# Fitting a helical minibinder to a MoaD/ThiS family protein

The site on this bacterial MoaD/ThiS family protein posed a mixed chemical problem. Hydrophobic strand residues and exposed phenylalanines lay alongside lysines, polar loops and a glycine-rich tail. A binder had to cover the greasy parts while leaving the polar groups access to water or to new partners.

Target sequence: MKVINLQIKFVGIPLKNVKKKDYFLTIKTNQENITLKDVLQALSEKGIYVDLNLPGILVLINGINYQFLGGLHSEIKNGALLVITTFAGGG

Starting binder, 66 residues: PPYNYSDEDLLYARLGFGQIVLGQQPGFTLADAVRIIREIVKRYRDEVLKMSPKEYEDFVRRYAAQ

Computed backbone of the complex, before any changes:
């Protein structure tokens, strides 16, 4: 069992159950590696639903576009900063 | 559509958009795209905050062509 602590910033994305732009998520797991997909699943279990099919949406993992890494299979390490944002930026 | 962006919000949006712009450029690795956009957002913070998305895209492409 290991514990992964994450910081998640929501930028320009209206989410129903998120009251602050900064959200801190703790994942307890028996898995050796945690992926972005696992993080999104953990968020959904807390009532936070991120739809990556929204036009212009993307995820930055420690400042790197997730699609440059492994997409949903990108590894997420303890202490990571995720930014979930629109890439179109302010119109 | 317009959004209520803080300076920090806009810079994150530009960090993401710039990586897409350069990631689509022939001859650029994805690692170079990340490195260059991080440099632009950091070095030209004040300028980036005042640019429209089109101005930013044009600036990014000109910067990368040097």
């Amino acid at each position: 069992m290991k514990v992964i602590n994450l910081q998640i910033k929501f930028v320009g994305i209206p989410l129903k159950n998120v009251k602050k732009k900064d959200y801190f998520l703790t994942i307890k797991t028996n898995q050796e590696n945690i992926t972005l997909k696992d993080v999104l699943q953990a968020l959904s279990e807390k009532g936070i639903y991120v739809d990556l099919n929204l036009p212009g949406i993307l995820v930055l993992i420690n400042g790197i576009n997730y699609q440059f890494l492994g997409g949903l299979h990108s590894e997420i390490k303890n202490g990571a900063l995720l930014v979930i944002t629109t890439f179109a930026g302010g119109g | 559509p317009p959004y209520n962006y803080s300076d920090e919000d806009l810079l994150y949006a530009r960090l993401g958009f710039g990586q897409i712009v350069l990631g689509q450029q022939p001859g650029f690795t994805l690692a170079d795209a990340v490195r260059i956009i991080r440099e632009i957002v950091k070095r030209y913070r004040d300028e980036v905050l005042k640019m429209s998305p089109k101005e930013y895209e044009d600036f990014v492409r000109r910067y990368a062509a040097q």

All structures and binding effects described here were computed, and none has been checked by experiment.

In the starting model, the binder's first helix lay against the target's Val11, Leu60, Val83 and Phe87, and its second helix met Ile64 and Phe68. The binder's Glu8 and Asp9 formed salt bridges with the target's Lys9 and Lys21, while its Gln19 and Arg38 hydrogen-bonded to the backbone of the target's Asn62–Asn65 loop. Each mutant was compared with the baseline, the best design up to that point.

## From the target's Phe68 to its Phe87

The L30K mutant was predicted to bind better and became the baseline. In the binder's second helix, lysine lay against the target's Phe68 just as leucine had, while the salt bridge from binder Glu8 to target Lys9 disappeared. The contacts did not explain the gain, though lysine's methylene chain can cover a ring while its charged tip stays in water.

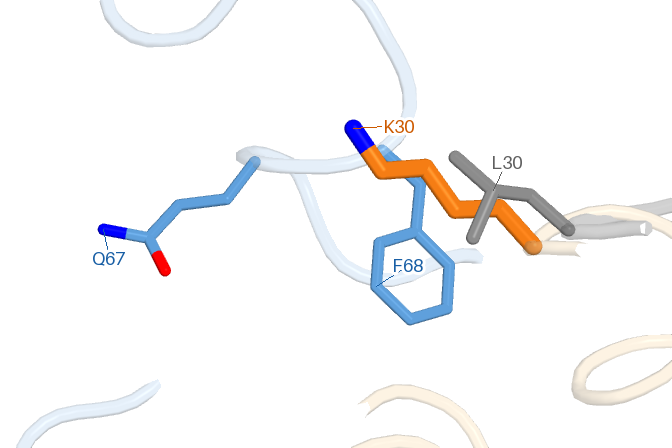
L30K beside the target's Gln67 and Phe68, with the old side chain gray, the new one orange and target residues blue. Dashes in these pictures mark polar contacts in a single prediction; the text counts only contacts that most of the models share.

F17Y, in the first helix, ranked about the same and was not kept. Either ring rested on the target's Phe87, and the added hydroxyl found no hydrogen-bond partner on the target. Elsewhere, binder Tyr5 gained a contact with target Gly89.

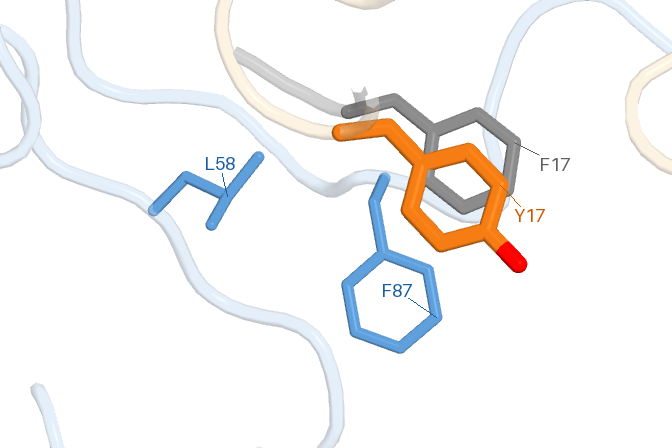
F17Y with the target's Leu58 and Phe87.

Together, G16F and Q19R were predicted to bind far worse and were dropped. In the first helix, Gly16 had grazed the target's Leu58 and Leu60, while Gln19 had hydrogen-bonded to the backbone of Gly63 and Asn65 and lain against Phe68. The mutant could not be placed reliably, so its contacts were unknown. A ring might have crowded the space over the leucines, or arginine might have fitted the loop poorly, but neither swap was tried alone.

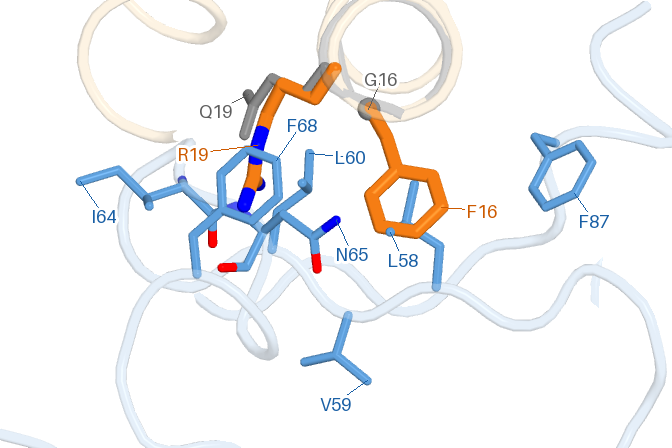
G16F and Q19R laid onto the earlier design's pose, with target residues including Leu58, Leu60, Asn65 and Phe68.

K30R was predicted to be tolerated, without advantage, so lysine stayed. Arginine kept the contact with the target's Phe68 and added a hydrogen bond to the backbone of Gln67. At an exposed position, such a bond may do little more than replace one with water.

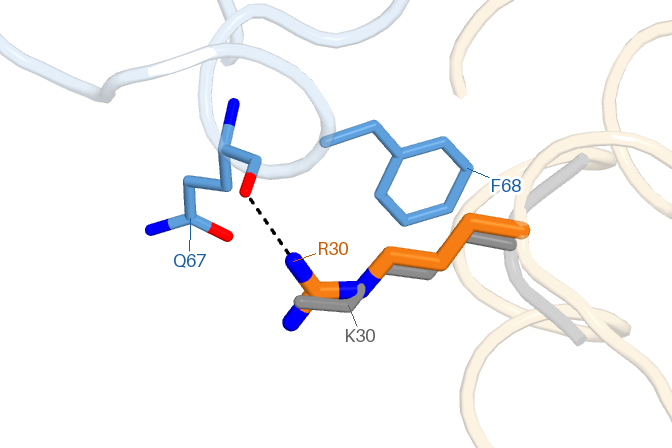
K30R with the target's Gln67 and Phe68.

Y3E left the ranking essentially unchanged and was set aside. Tyr3, in the binder's opening loop, had rested on the target's Gly12, whereas glutamate made no lasting contact. This suggested that the ring contributed little.

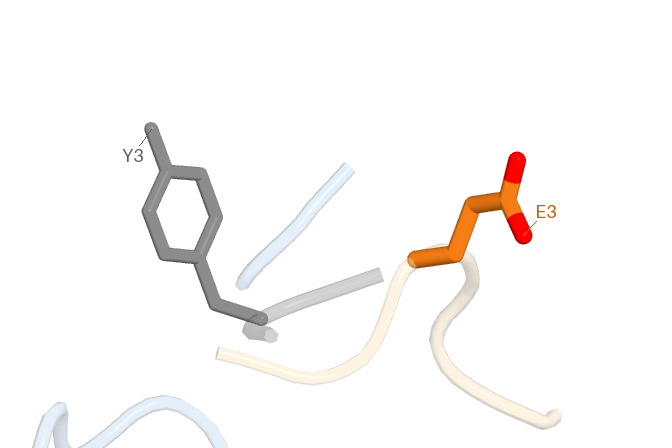
Y3E, with the old binder laid onto the new pose and no target residue close enough to be drawn.

Affinity was expected to stay about level with F17L, which was not adopted. Leucine gave up the ring's contact with the target's Phe87 and only brushed Leu58. That aromatic pairing therefore seemed dispensable, perhaps because binder Ile20 had also been covering Phe87.

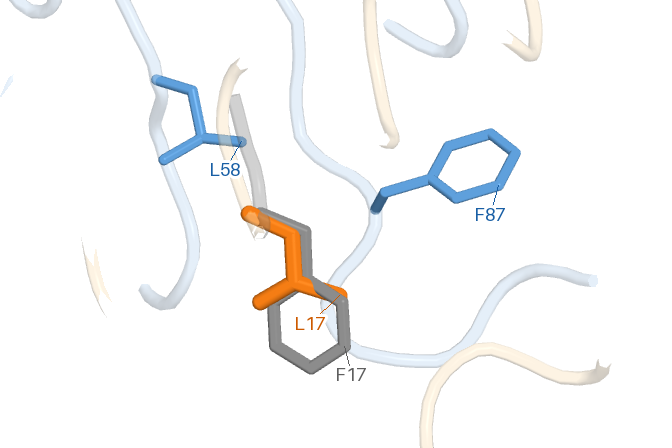
F17L with the target's Leu58 and Phe87.

## The binder's amino terminus and the rim near the target's Phe68

P1S was computed to be favorable and entered the baseline. Neither proline nor serine at the binder's amino terminus made a persistent contact with the target, so the contacts offered no explanation.

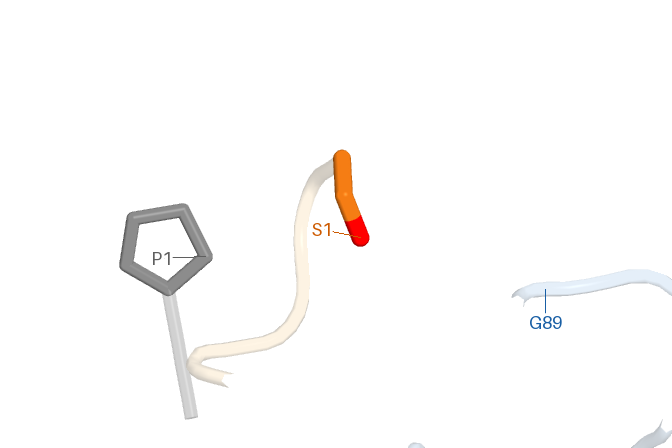
P1S near the target's Gly89, with the old binder laid onto the new pose.

The mutant combining G23A and I37A ranked higher, and both swaps were carried forward. In the first helix, Gly23 had scarcely reached the target's Phe68, but alanine's methyl group settled against the ring. Position 37, in the second helix, had no stable target contact before or after, and binder Gln19 lost its packing against target Asn65. Better cover of Phe68 and alanine's greater helix propensity relative to glycine were plausible reasons, although I37A could also have contributed.

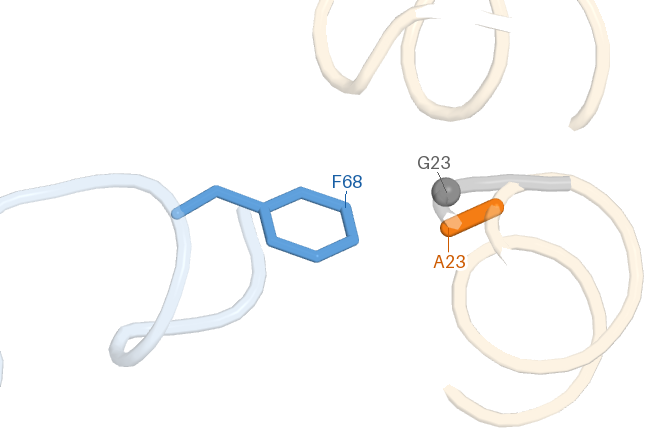
G23A beside the target's Phe68.

Adding A23L and Q24E was computed to be neutral, and the baseline stood. Leucine met the target's Phe68 as alanine had, and binder Ala33 also came against that ring. Position 24 stayed clear of the target with either side chain. In this pairing, bulk beyond a methyl group appeared to add nothing.

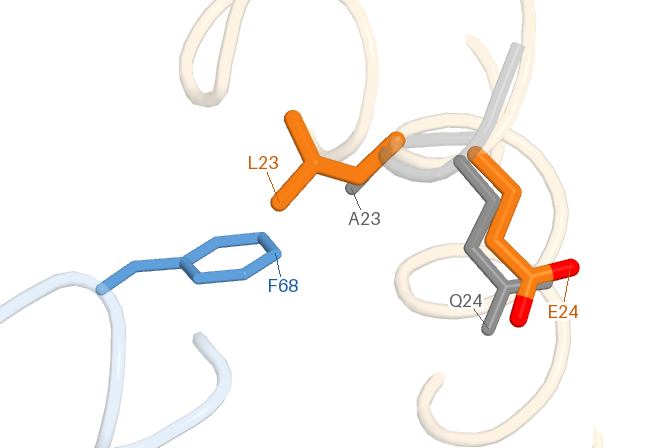
A23L and Q24E, shown with the target's Phe68.

## Around the target's Leu60 and Gly63

S6G with L15V was expected to reduce affinity and was not retained. Ser6, in the opening loop, had lightly touched the target's Lys21, and glycine lost that contact. Leu15, in the first helix, had nestled against the target's Leu60 and Gly63, but valine only skimmed Gly63. Valine's shorter reach and weaker helix preference were likely costs, though glycine might also have loosened the loop.

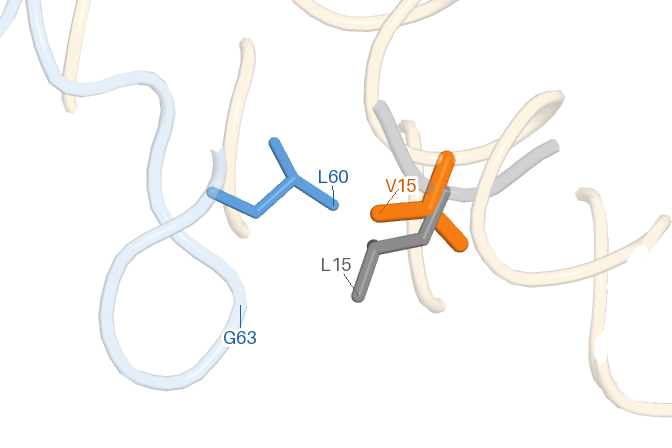
L15V with the target's Leu60 and Gly63.

The pair L15K and K30E was predicted to be severely damaging and was discarded. Lys15 lost the target's Leu60 and made only slight contact with Gly63, while Glu30 still lay on Phe68. Binder Tyr3 picked up target Pro14, but binder Tyr12 left target Lys9, and Arg38 lost its hydrogen bond to the target's Asn62 backbone. A charge at a hydrophobic contact was the likelier cause, since valine had also lost Leu60 in a lower-ranking mutant, but the charge reversal at position 30 was not separated from it.

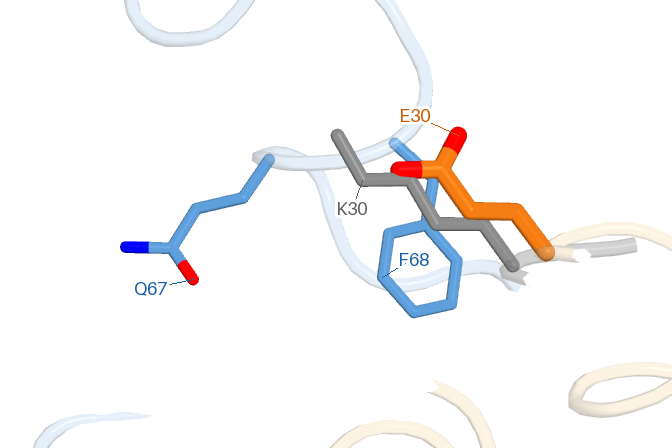
K30E beside the target's Gln67 and Phe68.

## The target's tail and loop backbone

P53W made no appreciable difference to predicted binding and was passed over. Pro53, in the binder's third helix, had just reached the target's Ala88, whereas tryptophan spread over Phe87, Gly90 and Gly91. Binder Tyr3 also gained the target's Ile13 and Pro14. Covering more surface was not enough here, possibly because holding a flexible tail still has its own cost.

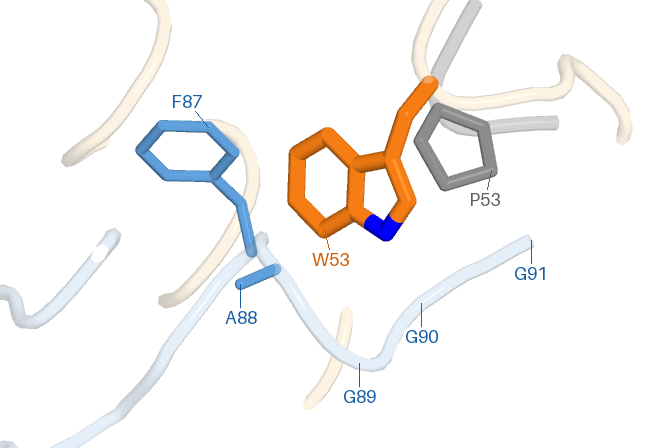
P53W with the target's tail from Phe87 to Gly91.

With Y5F and Q19H, the design ranked far lower, and neither swap was kept. Phe5, in the opening loop, stayed on the target's Val11 but shifted from Gly12 to Gly90, losing tyrosine's hydrogen bond to the Gly12 backbone. His19 lay against the target's Ile64, Asn65 and Phe68 and kept the backbone bond to Asn65, but lost the one to Gly63. Binder Leu15 also left target Leu60 and Arg38 released target Asn62, although binder Ala33 gained Phe68. A rigid imidazole may have been unable to bridge the loop as glutamine's amide did, but the missing hydroxyl could have shared the blame.

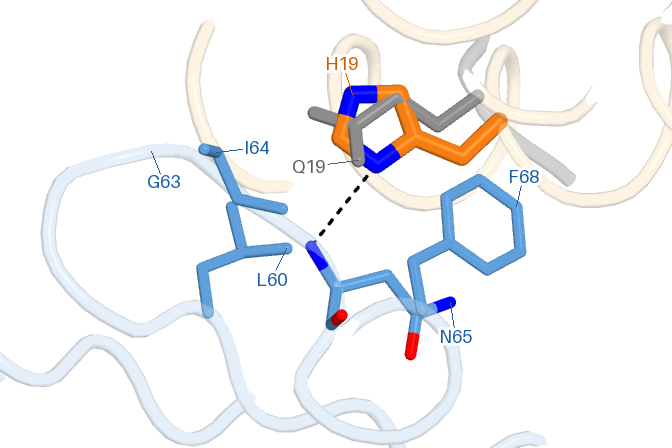
Q19H with the target's Leu60, Gly63, Ile64, Asn65 and Phe68.

Repeated on the current baseline, F17Y was again computed to be neutral and was left out. Tyrosine preserved the contact with the target's Phe87, and its hydroxyl still made no bond to the target.

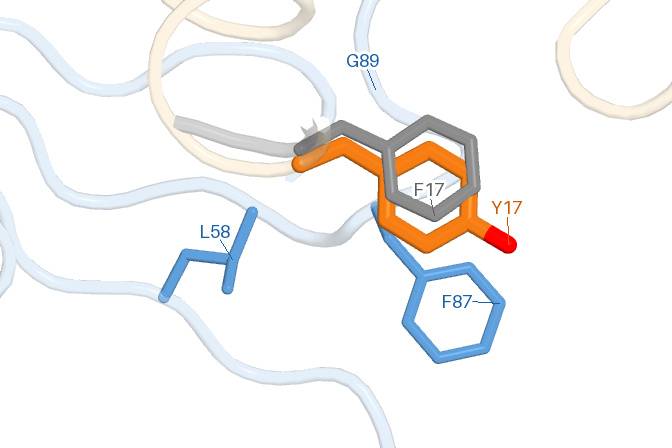
F17Y with the target's Leu58, Phe87 and Gly89.

A13L together with P53L was expected to enhance affinity, and this mutant became the baseline. Ala13, in the first helix, had only grazed the target's Val11 and Thr85, while leucine reached Phe87 and Gly91. Leu53 replaced proline's faint contact with Ala88 by packing against Phe87, Gly90 and Gly91, and binder Arg14 gained a hydrogen bond to the Gly91 backbone. The leucines may have held the tail jointly. Tryptophan at position 53 had reached the same residues without benefit, so those contacts alone did not account for the result.

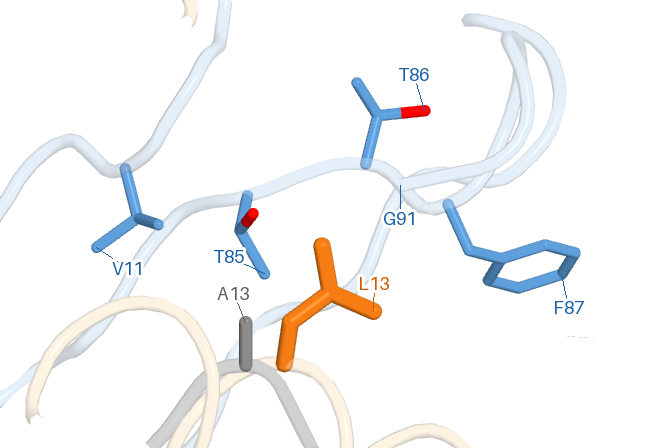
A13L with the target's Val11, Thr85, Thr86, Phe87 and Gly91.

I20V with K30E ranked level with the baseline and was not taken up. Ile20, in the first helix, had pressed against the target's Leu58 and Phe87, whereas valine only brushed Leu58 and Asn65. Binder Leu13 also lost Phe87, while Glu30 kept Phe68. Position 30 thus seemed to accept either charge, which pointed further to L15K as the cause of the earlier large drop.

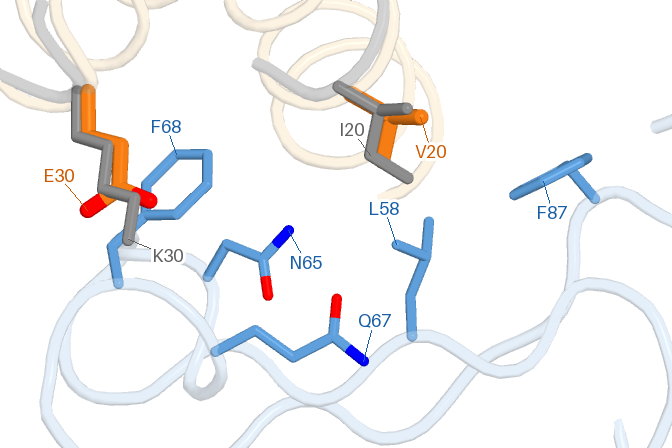
I20V and K30E with the target's Leu58, Asn65, Gln67, Phe68 and Phe87.

## The whole interface

The best design carried P1S, A13L, G23A, L30K, I37A and P53L. It ranked far higher than the start, and its interface was modeled with confidence.

Best design: SPYNYSDEDLLYLRLGFGQIVLAQQPGFTKADAVRIAREIVKRYRDEVLKMSLKEYEDFVRRYAAQ

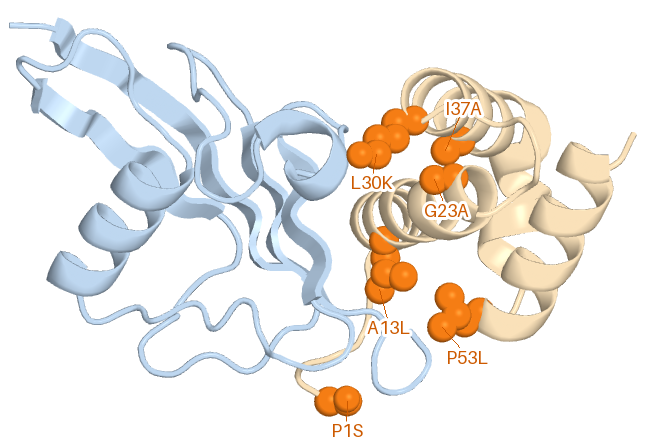
The final complex, with the target pale blue, the binder pale orange and side chains that differ from the start as orange spheres.

The predictions favored hydrophobic cover of the target's two exposed phenylalanines. At Phe87 and the tail, this came from binder Leu13 and Leu53, introduced together and supported by Arg14's backbone hydrogen bond. Neighboring position 17 accepted phenylalanine, tyrosine or leucine, and position 20 tolerated valine in the one pairing tried. At Phe68, binder Val34 was joined by alanine at position 23 and a long, polar-tipped side chain at position 30.

The most sensitive region appeared to be the target's Leu58–Asn65 stretch. There the models favored keeping binder Gly16 small, Leu15 long and nonpolar, and Gln19 and Arg38 bonded to the backbone, even though Leu15 retained only its Gly63 contact in the final model. Binder Tyr5, Asp9 and Tyr12 completed the interface around the target's Lys9, Val11, Lys21 and Val83, with Asp9 pairing with both lysines.

The predictions argued against shortening or charging position 15, adding a ring at 16, replacing Gln19 or removing Tyr5's hydroxyl. Each of these warnings came from paired swaps, so the individual costs remained uncertain.